Client: The target is 5-formyltetrahydrofolate cyclo-ligase from Actinomycetes: MDTKTTLRAEVRSRRRARRAGTSTVEAPLATEFNQSPIPVRDRAEAEGLAHQIRTLASSMGAVTLPALFVPTPLEPDMSLALGLFERALLPVLLDEAGAPLGAPRWGLWEPGQALVTLGRPPAQPSGEVLGAESLKEADLIVIPGLAASADGTRLGQGGGWYDRALTHRSPGTPVVAVIFDDEVLEAEIIPAEPHDVPVDGIVTPTRTIAVNLR

The starting minibinder is: DAEKILEEAKKRLRSKKFSIREYFREAIKLRILAERYKSPHREEFEELAEEFMKRWKKKRKKR

Computed backbone of the complex, before any changes:
């Protein structure tokens, strides 16, 4: 079992334990958030992530088309962050029959439009399916991961979806990973591959972490 | 110590040695550093972070 497989198993185990202790009852939104586009799974986590992403986006000036993701139950709760922007690119993972698509695809989505679960999470937009090249239009790319380091490395789920998708981004567009606080790892713990796109920042429910590629 | 860090950041801003995403990363680093200091250094770090972010935005438009 290689290092990445061991790390993924450990992270997934901790995430399952985290969710086993968390109620899934939908809670009222904080006064500063209007309405969540999807059910809020963990209020403090969702509000914290939304705060970090709002603060980051505000520091960038106008973010007009972020690429975001719809969280699975084990991912940090992006439910409120999905509502921060007038529109976003969201992953389209499955065709209408629920089968995996062979290449990365995107859907342009606005809060208030339906998201569908096609036999398994995460939910995805149901409108026009855009090609992988549409990511070039994004001015901020927010991606999931299982772990990340300030050295710019990210541990993904292992399927390579984002590694393939990121090849289509505009060169200057920042890539930010969203993980839990205990998933920020020391430098060189995550094996780097020659063609990996480094992240430019890390967001957790409680903080934003600078990446330093020195 | 804060004054030394500020002077080094100002030199980097003038040097134009950074790639487009390095401007973004430096801006984030300076914003995080600002949280660790009190006035007037907090505001000085915040202002420099804004300058790096403006540089990032300007270079994106050229591409």
């Amino acid at each position: 079992m290689d290092t990445k497989t061991t790390l993924r198993a450990e992270v997934r185990s901790r995430r399952r334990a985290r969710r086993a202790g968390t109620s899934t009852v939908e809670a009222p939104l904080a006064t500063e958030f209007n309405q969540s586009p999807i059910p809020v799974r963990d209020r403090a986590e969702a509000e914290g992530l939304a705060h970090q992403i709002r603060t980051l986006a505000s520091s960038m000036g106008a973010v007009t088309l972020p690429a975001l993701f719809v969280p699975t139950p084990l991912e940090p709760d992006m439910s409120l962050a999905l509502g921060l922007f007038e529109r976003a690119l969201l992953p389209v993972l499955l065709d209408e029959a629920g089968a995996p698509l062979g290449a990365p695809r995107w859907g342009l989505w606005e809060p208030g439009q339906a998201l569908v679960t096609l036999g398994r999470p995460p939910a995805q937009p149901s409108g026009e399916v855009l090609g992988a090249e549409s990511l070039k239009e994004a001015d901020l790319i927010v991606i999931p991961g299982l772990a990340a380091s300030a050295d710019g490395t990210r541990l993904g789920q292992g399927g390579g979806w984002y590694d393939r998708a990121l090849t289509h981004r505009s060169p200057g567009t920042p890539v930010v990973a969203v993980i839990f606080d205990d998933e920020v790892l020391e430098a060189e713990i995550i094996p780097a591959e020659p063609h990996d796109v480094p992240v430019d920042g890390i967001v957790t429910p409680t903080r934003t972490i600078a990446v330093n590629l020195r | 110590d804060a004054e030394k860090i500020l002077e080094e950041a100002k030199k980097r801003l003038r040097s134009k040695k950074f790639s487009i995403r390095e401007y973004f990363r430096e801006a984030i680093k300076l914003r995080i550093l600002a949280e660790r200091y009190k006035s007037p250094h907090r505001e000085e770090f915040e202002e420099l972070a804004e300058e790096f972010m403006k540089r990032w935005k300007k270079k994106r438009k050229k591409r």

Consultant: Every structure and outcome here comes from computation, not from measurement.

Client: What is the impact of the binder mutation I20Y on binding strength?

Consultant: Predicted strength falls sharply. Ile20, on the binder's second helix, rests against target Gly172. Tyrosine keeps that contact and also reaches target Pro171, so the contacts don't explain the loss, though the ring may be too bulky for this loop.

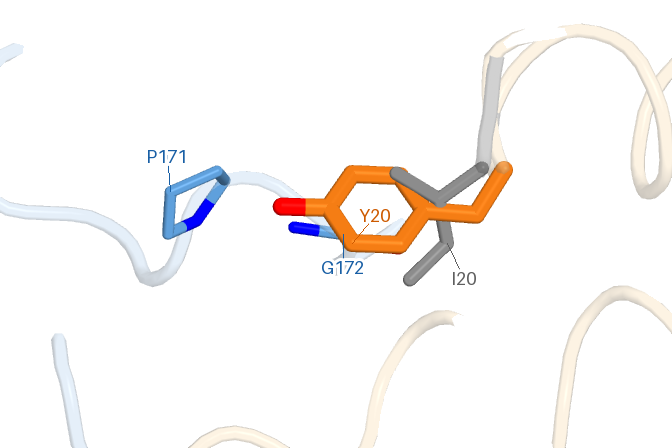
I20Y beside target Pro171 and Gly172, with the old side chain gray, the new one orange and target residues blue. Throughout, dashed lines are the polar contacts of just the one model drawn; the text counts only contacts that most of the models share.

Client: Does F24Y+R31H help or harm?

Consultant: It harms the prediction badly. In the template, Phe24 nestles among target Leu56, Met60, Pro174 and Asp200, while Arg31 leans on target Ser59. The mutant cannot be placed reliably, so its contacts are unknown, and neither mutation can be singled out.

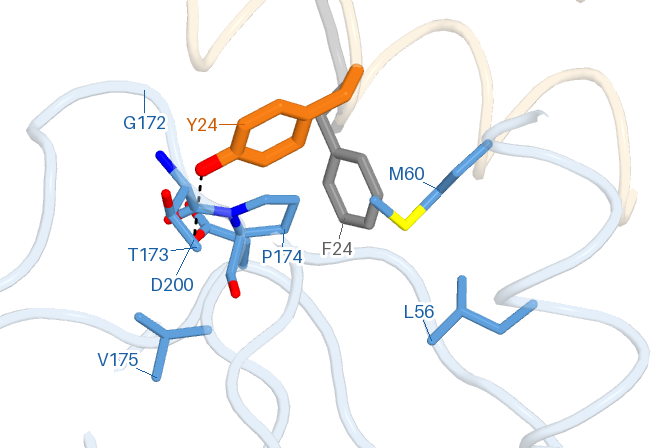
F24Y with target Leu56, Met60, Pro174 and Asp200.

Client: Is I32V a better binder, worse or equivalent?

Consultant: Better, as modelled. Ile32, on the second helix, lies against target Ile209 and Ala210, whereas valine only grazes target Thr208. Binder Arg60 also gains a hydrogen bond to target Thr173. Perhaps the shorter side chain lets the binder settle more comfortably. This mutant becomes the template.

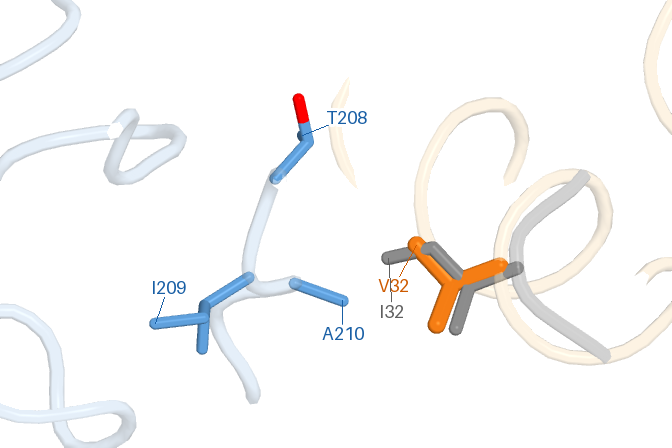
I32V with target Thr208, Ile209 and Ala210.

Client: How does V32H compare with that template?

Consultant: It is predicted to underperform by a wide margin. Histidine brushes target Thr208 just as valine does, so the contacts offer no explanation. The position may prefer something small and nonpolar. Val32 stays.

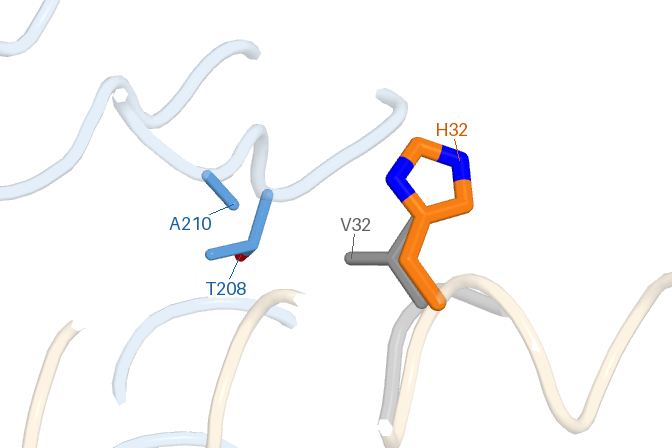
V32H near target Thr208 and Ala210.

Client: What happens with R21T+R25I?

Consultant: Predicted binding stays level. Both arginines form salt bridges with target Asp200, though Arg21 also sits near the positive target Arg169. The mutant loses the bridges and that repulsion, but Thr21 still meets target Gly172 and Asp200, and Ile25 still meets target Asp200, Val211 and Leu213. Binder Phe18 and Glu22 also reach that leucine. The gains may offset the losses, and the template is unchanged.

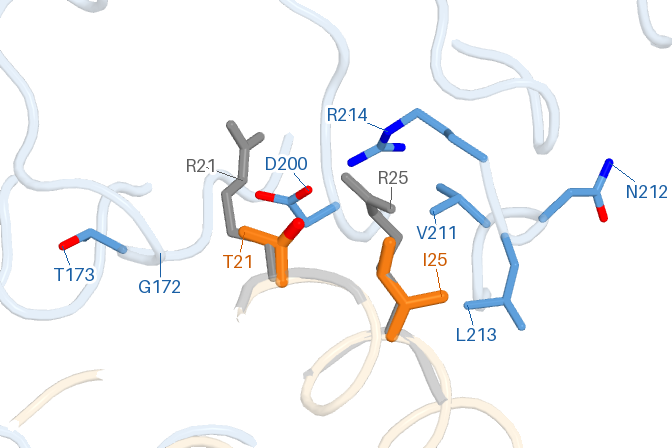
R21T+R25I with target Gly172, Asp200, Val211 and Leu213.

Client: What does K29Y+R60L do to binding strength?

Consultant: Predicted strength decreases. Position 29 only skims target Ala210 with either residue. On the third helix, Leu60 keeps arginine's contact with target Gly172 but loses target Asp139 and the hydrogen bond to target Thr173. Those losses are a plausible cause, although the mutations aren't separated. A new salt bridge from binder Glu26 to target Arg214 doesn't rescue the mutant.

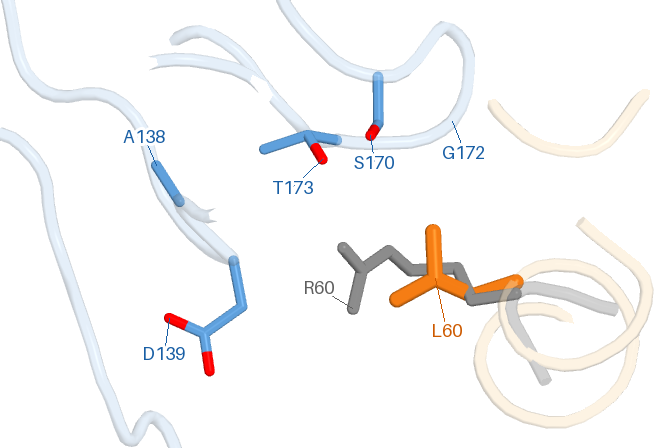
R60L with target Asp139, Gly172 and Thr173.

Client: Does R31N help or harm?

Consultant: Neither, really, in the prediction. Asparagine has less reach than arginine and only grazes target Ser59. Elsewhere, binder Phe18 gains target Leu213 while binder Arg21 eases off target Asp200. Close contact with the serine seems dispensable, but the template keeps Arg31.

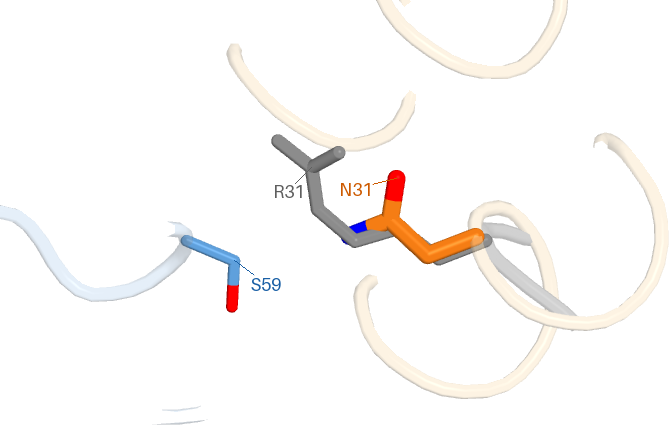
R31N beside target Ser59.

Client: Is F24Y+W56M better, worse or equivalent?

Consultant: Much worse, as computed. Tyr24 keeps phenylalanine's neighbours, but brings a hydroxyl into a largely nonpolar patch. Trp56, on the third helix, covers target Met60 and Pro174 and donates a hydrogen bond to the backbone of target Gly172. Methionine lacks both the ring and the donor, and holds no lasting contact. Binder Arg60 also loses target Asp139 and Thr173. Losing tryptophan looks costly, but both mutants carrying Tyr24 fare poorly, so either mutation could be responsible.

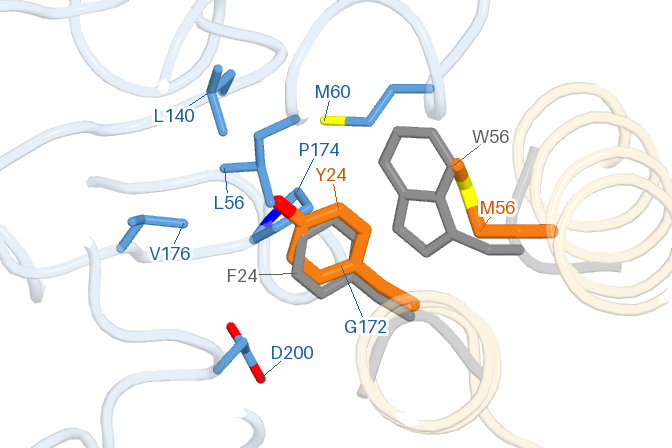
F24Y+W56M with target Leu56, Met60, Gly172, Pro174 and Asp200.

Client: How does I28A compare with the template?

Consultant: It is expected to fall far short. Ile28 bridges target Leu56 and Ala210 from the second helix. Alanine loses the leucine and scarcely reaches Ala210, and binder Arg60 loses its hydrogen bond to target Thr173. The small side chain probably leaves a hydrophobic gap.

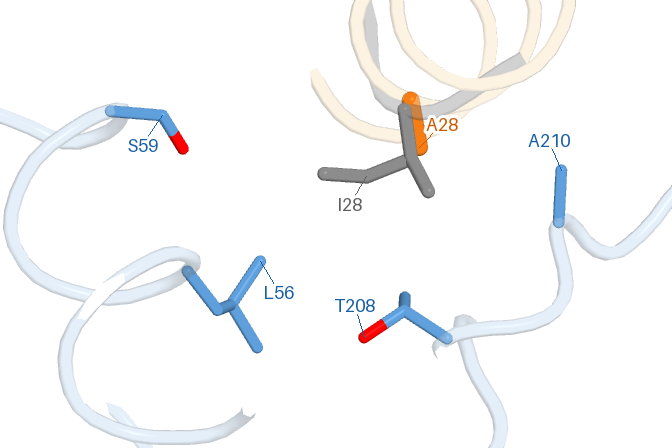
I28A with target Leu56 and Ala210.

Client: What happens with M53R?

Consultant: Predicted binding deteriorates greatly. Met53, on the third helix, lies across target Ser59 and Met60, and arginine keeps only the latter, though binder Phe18 and Glu22 gain target Leu213. A charge is probably unwelcome beside the target's nonpolar methionine.

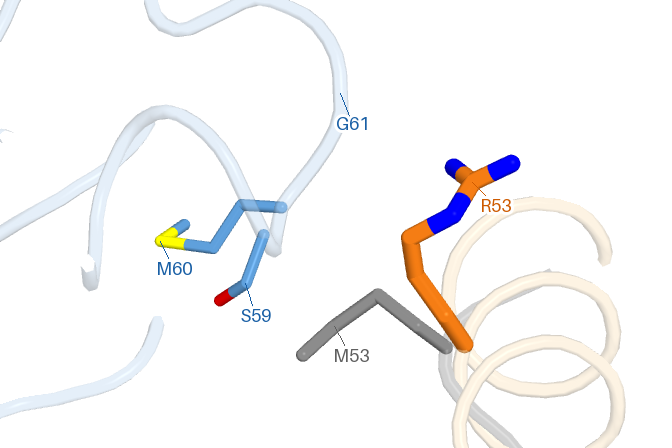
M53R with target Ser59, Met60 and Gly61.

Client: What is the impact of R12H+R63L?

Consultant: Predicted strength increases. Position 12, on the first helix, has no persistent target contact with either residue. At the binder's tail, Arg63 brushes target Ser170, while Leu63 brushes target Gly172, which binder Arg21 no longer meets. These faint contacts don't explain the gain, and neither mutation can take the credit alone. Both join Val32 in the template.

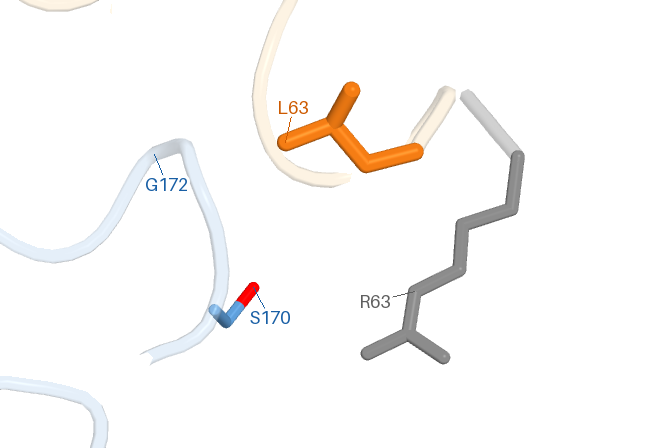
R63L near target Ser170 and Gly172.

Client: Does I20H+R31Y help or harm?

Consultant: The prediction is substantial harm. His20 still meets target Gly172, and Tyr31 still meets target Ser59, so the contacts reveal little. Together with I20Y, this suggests that rings suit position 20 poorly, but Tyr31 may contribute.

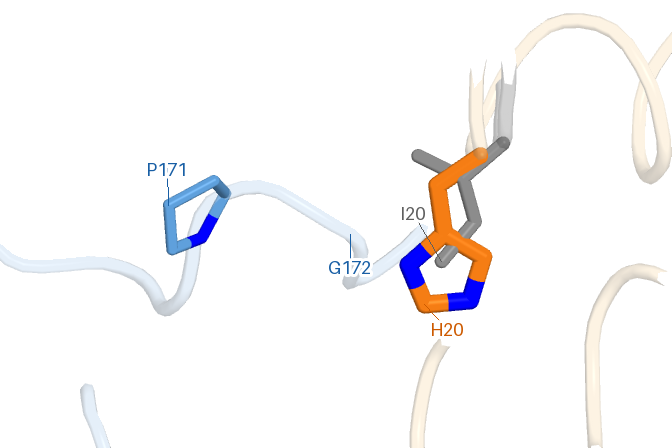
I20H beside target Pro171 and Gly172.

Client: Is E22Y better, worse or equivalent?

Consultant: Equivalent, as modelled. Glu22, on the second helix, has no stable partner on the target. Tyrosine reaches target Arg214, while binder Arg25 gains a hydrogen bond to the backbone of target Leu213. These additions at the rim apparently count for little, and Glu22 stays.

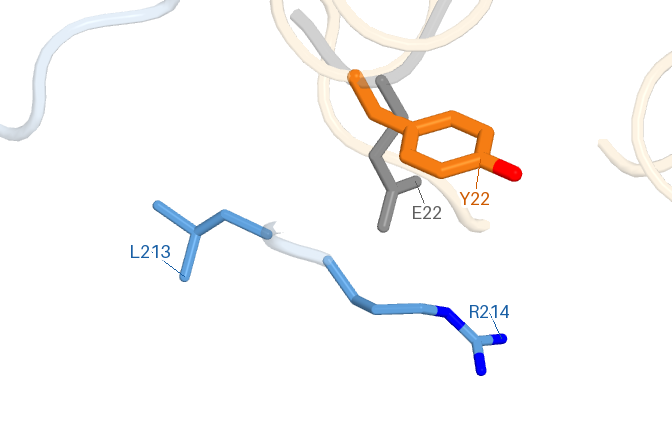
E22Y with target Leu213 and Arg214.

Client: How does I28M compare with the template?

Consultant: It is predicted to roughly match it. Methionine keeps target Leu56 and trades target Ala210 for Gly201. Given the alanine result, what seems to matter is a hydrophobic side chain long enough to reach the leucine. The template retains Ile28.

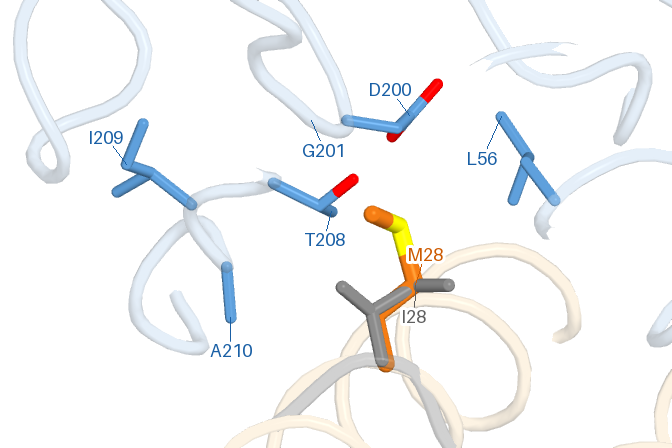
I28M with target Leu56, Gly201 and Ala210.

Client: What happens with E22L+R25P?

Consultant: Predicted binding deteriorates severely. Leu22 gains target Leu213, while Pro25 loses it, along with arginine's salt bridge to target Asp200. Binder Ile20 also leaves target Gly172, and binder Met53 leaves target Ser59. Since the earlier Ile25 mutant holds level without that bridge, I suspect proline distorts the second helix, as it lacks the backbone NH a helix needs. Leu22's share remains unknown.

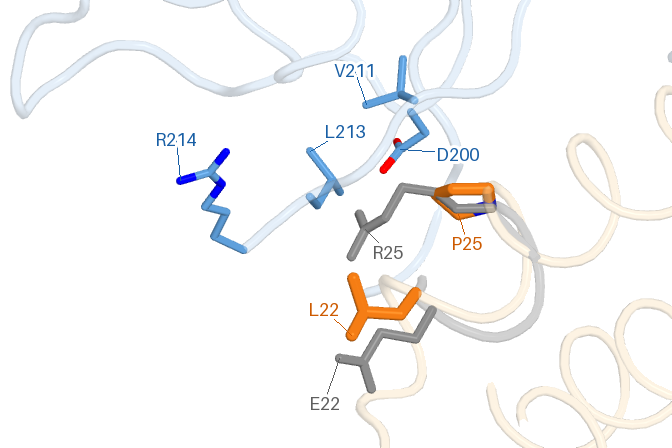
E22L+R25P with target Asp200, Val211, Leu213 and Arg214.

Client: Which design comes out best overall?

Consultant: The one carrying R12H+I32V+R63L, which has a confidently modelled interface and is predicted to bind better than the start: DAEKILEEAKKHLRSKKFSIREYFREAIKLRVLAERYKSPHREEFEELAEEFMKRWKKKRKKL

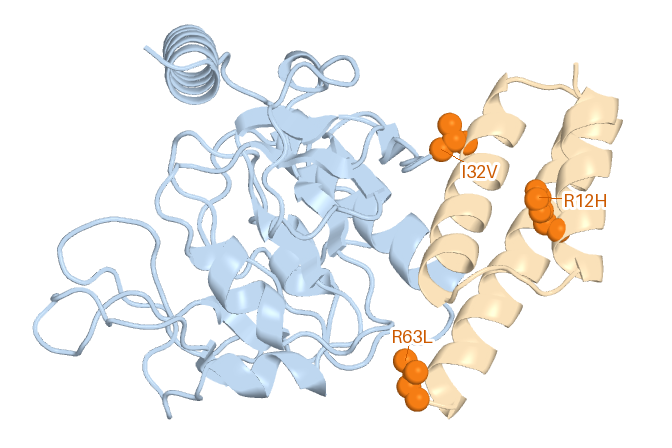
The final complex, with the target pale blue, the binder pale orange and side chains that differ from the start as orange spheres.

Client: So what does this target want from a binder?

Consultant: The predictions favor hydrophobic cover for target Leu56, Met60 and Pro174. On the binder, that means isoleucine or methionine at 28, methionine at 53 and, on evidence from paired mutations only, Phe24 and Trp56. Around that core they favor Ile20 against target Gly172, a small valine at 32, and probably Arg60 for its polar contacts with target Asp139 and Thr173. His12 and Leu63 are favored together, for unclear reasons.

There is some latitude at binder positions 22 and 31, and Arg21 and Arg25 can be replaced together by threonine and isoleucine. The predictions argue against rings at 20, histidine at 32, shrinking 28 to alanine, arginine at 53 and, less certainly, tyrosine at 24 or proline at 25.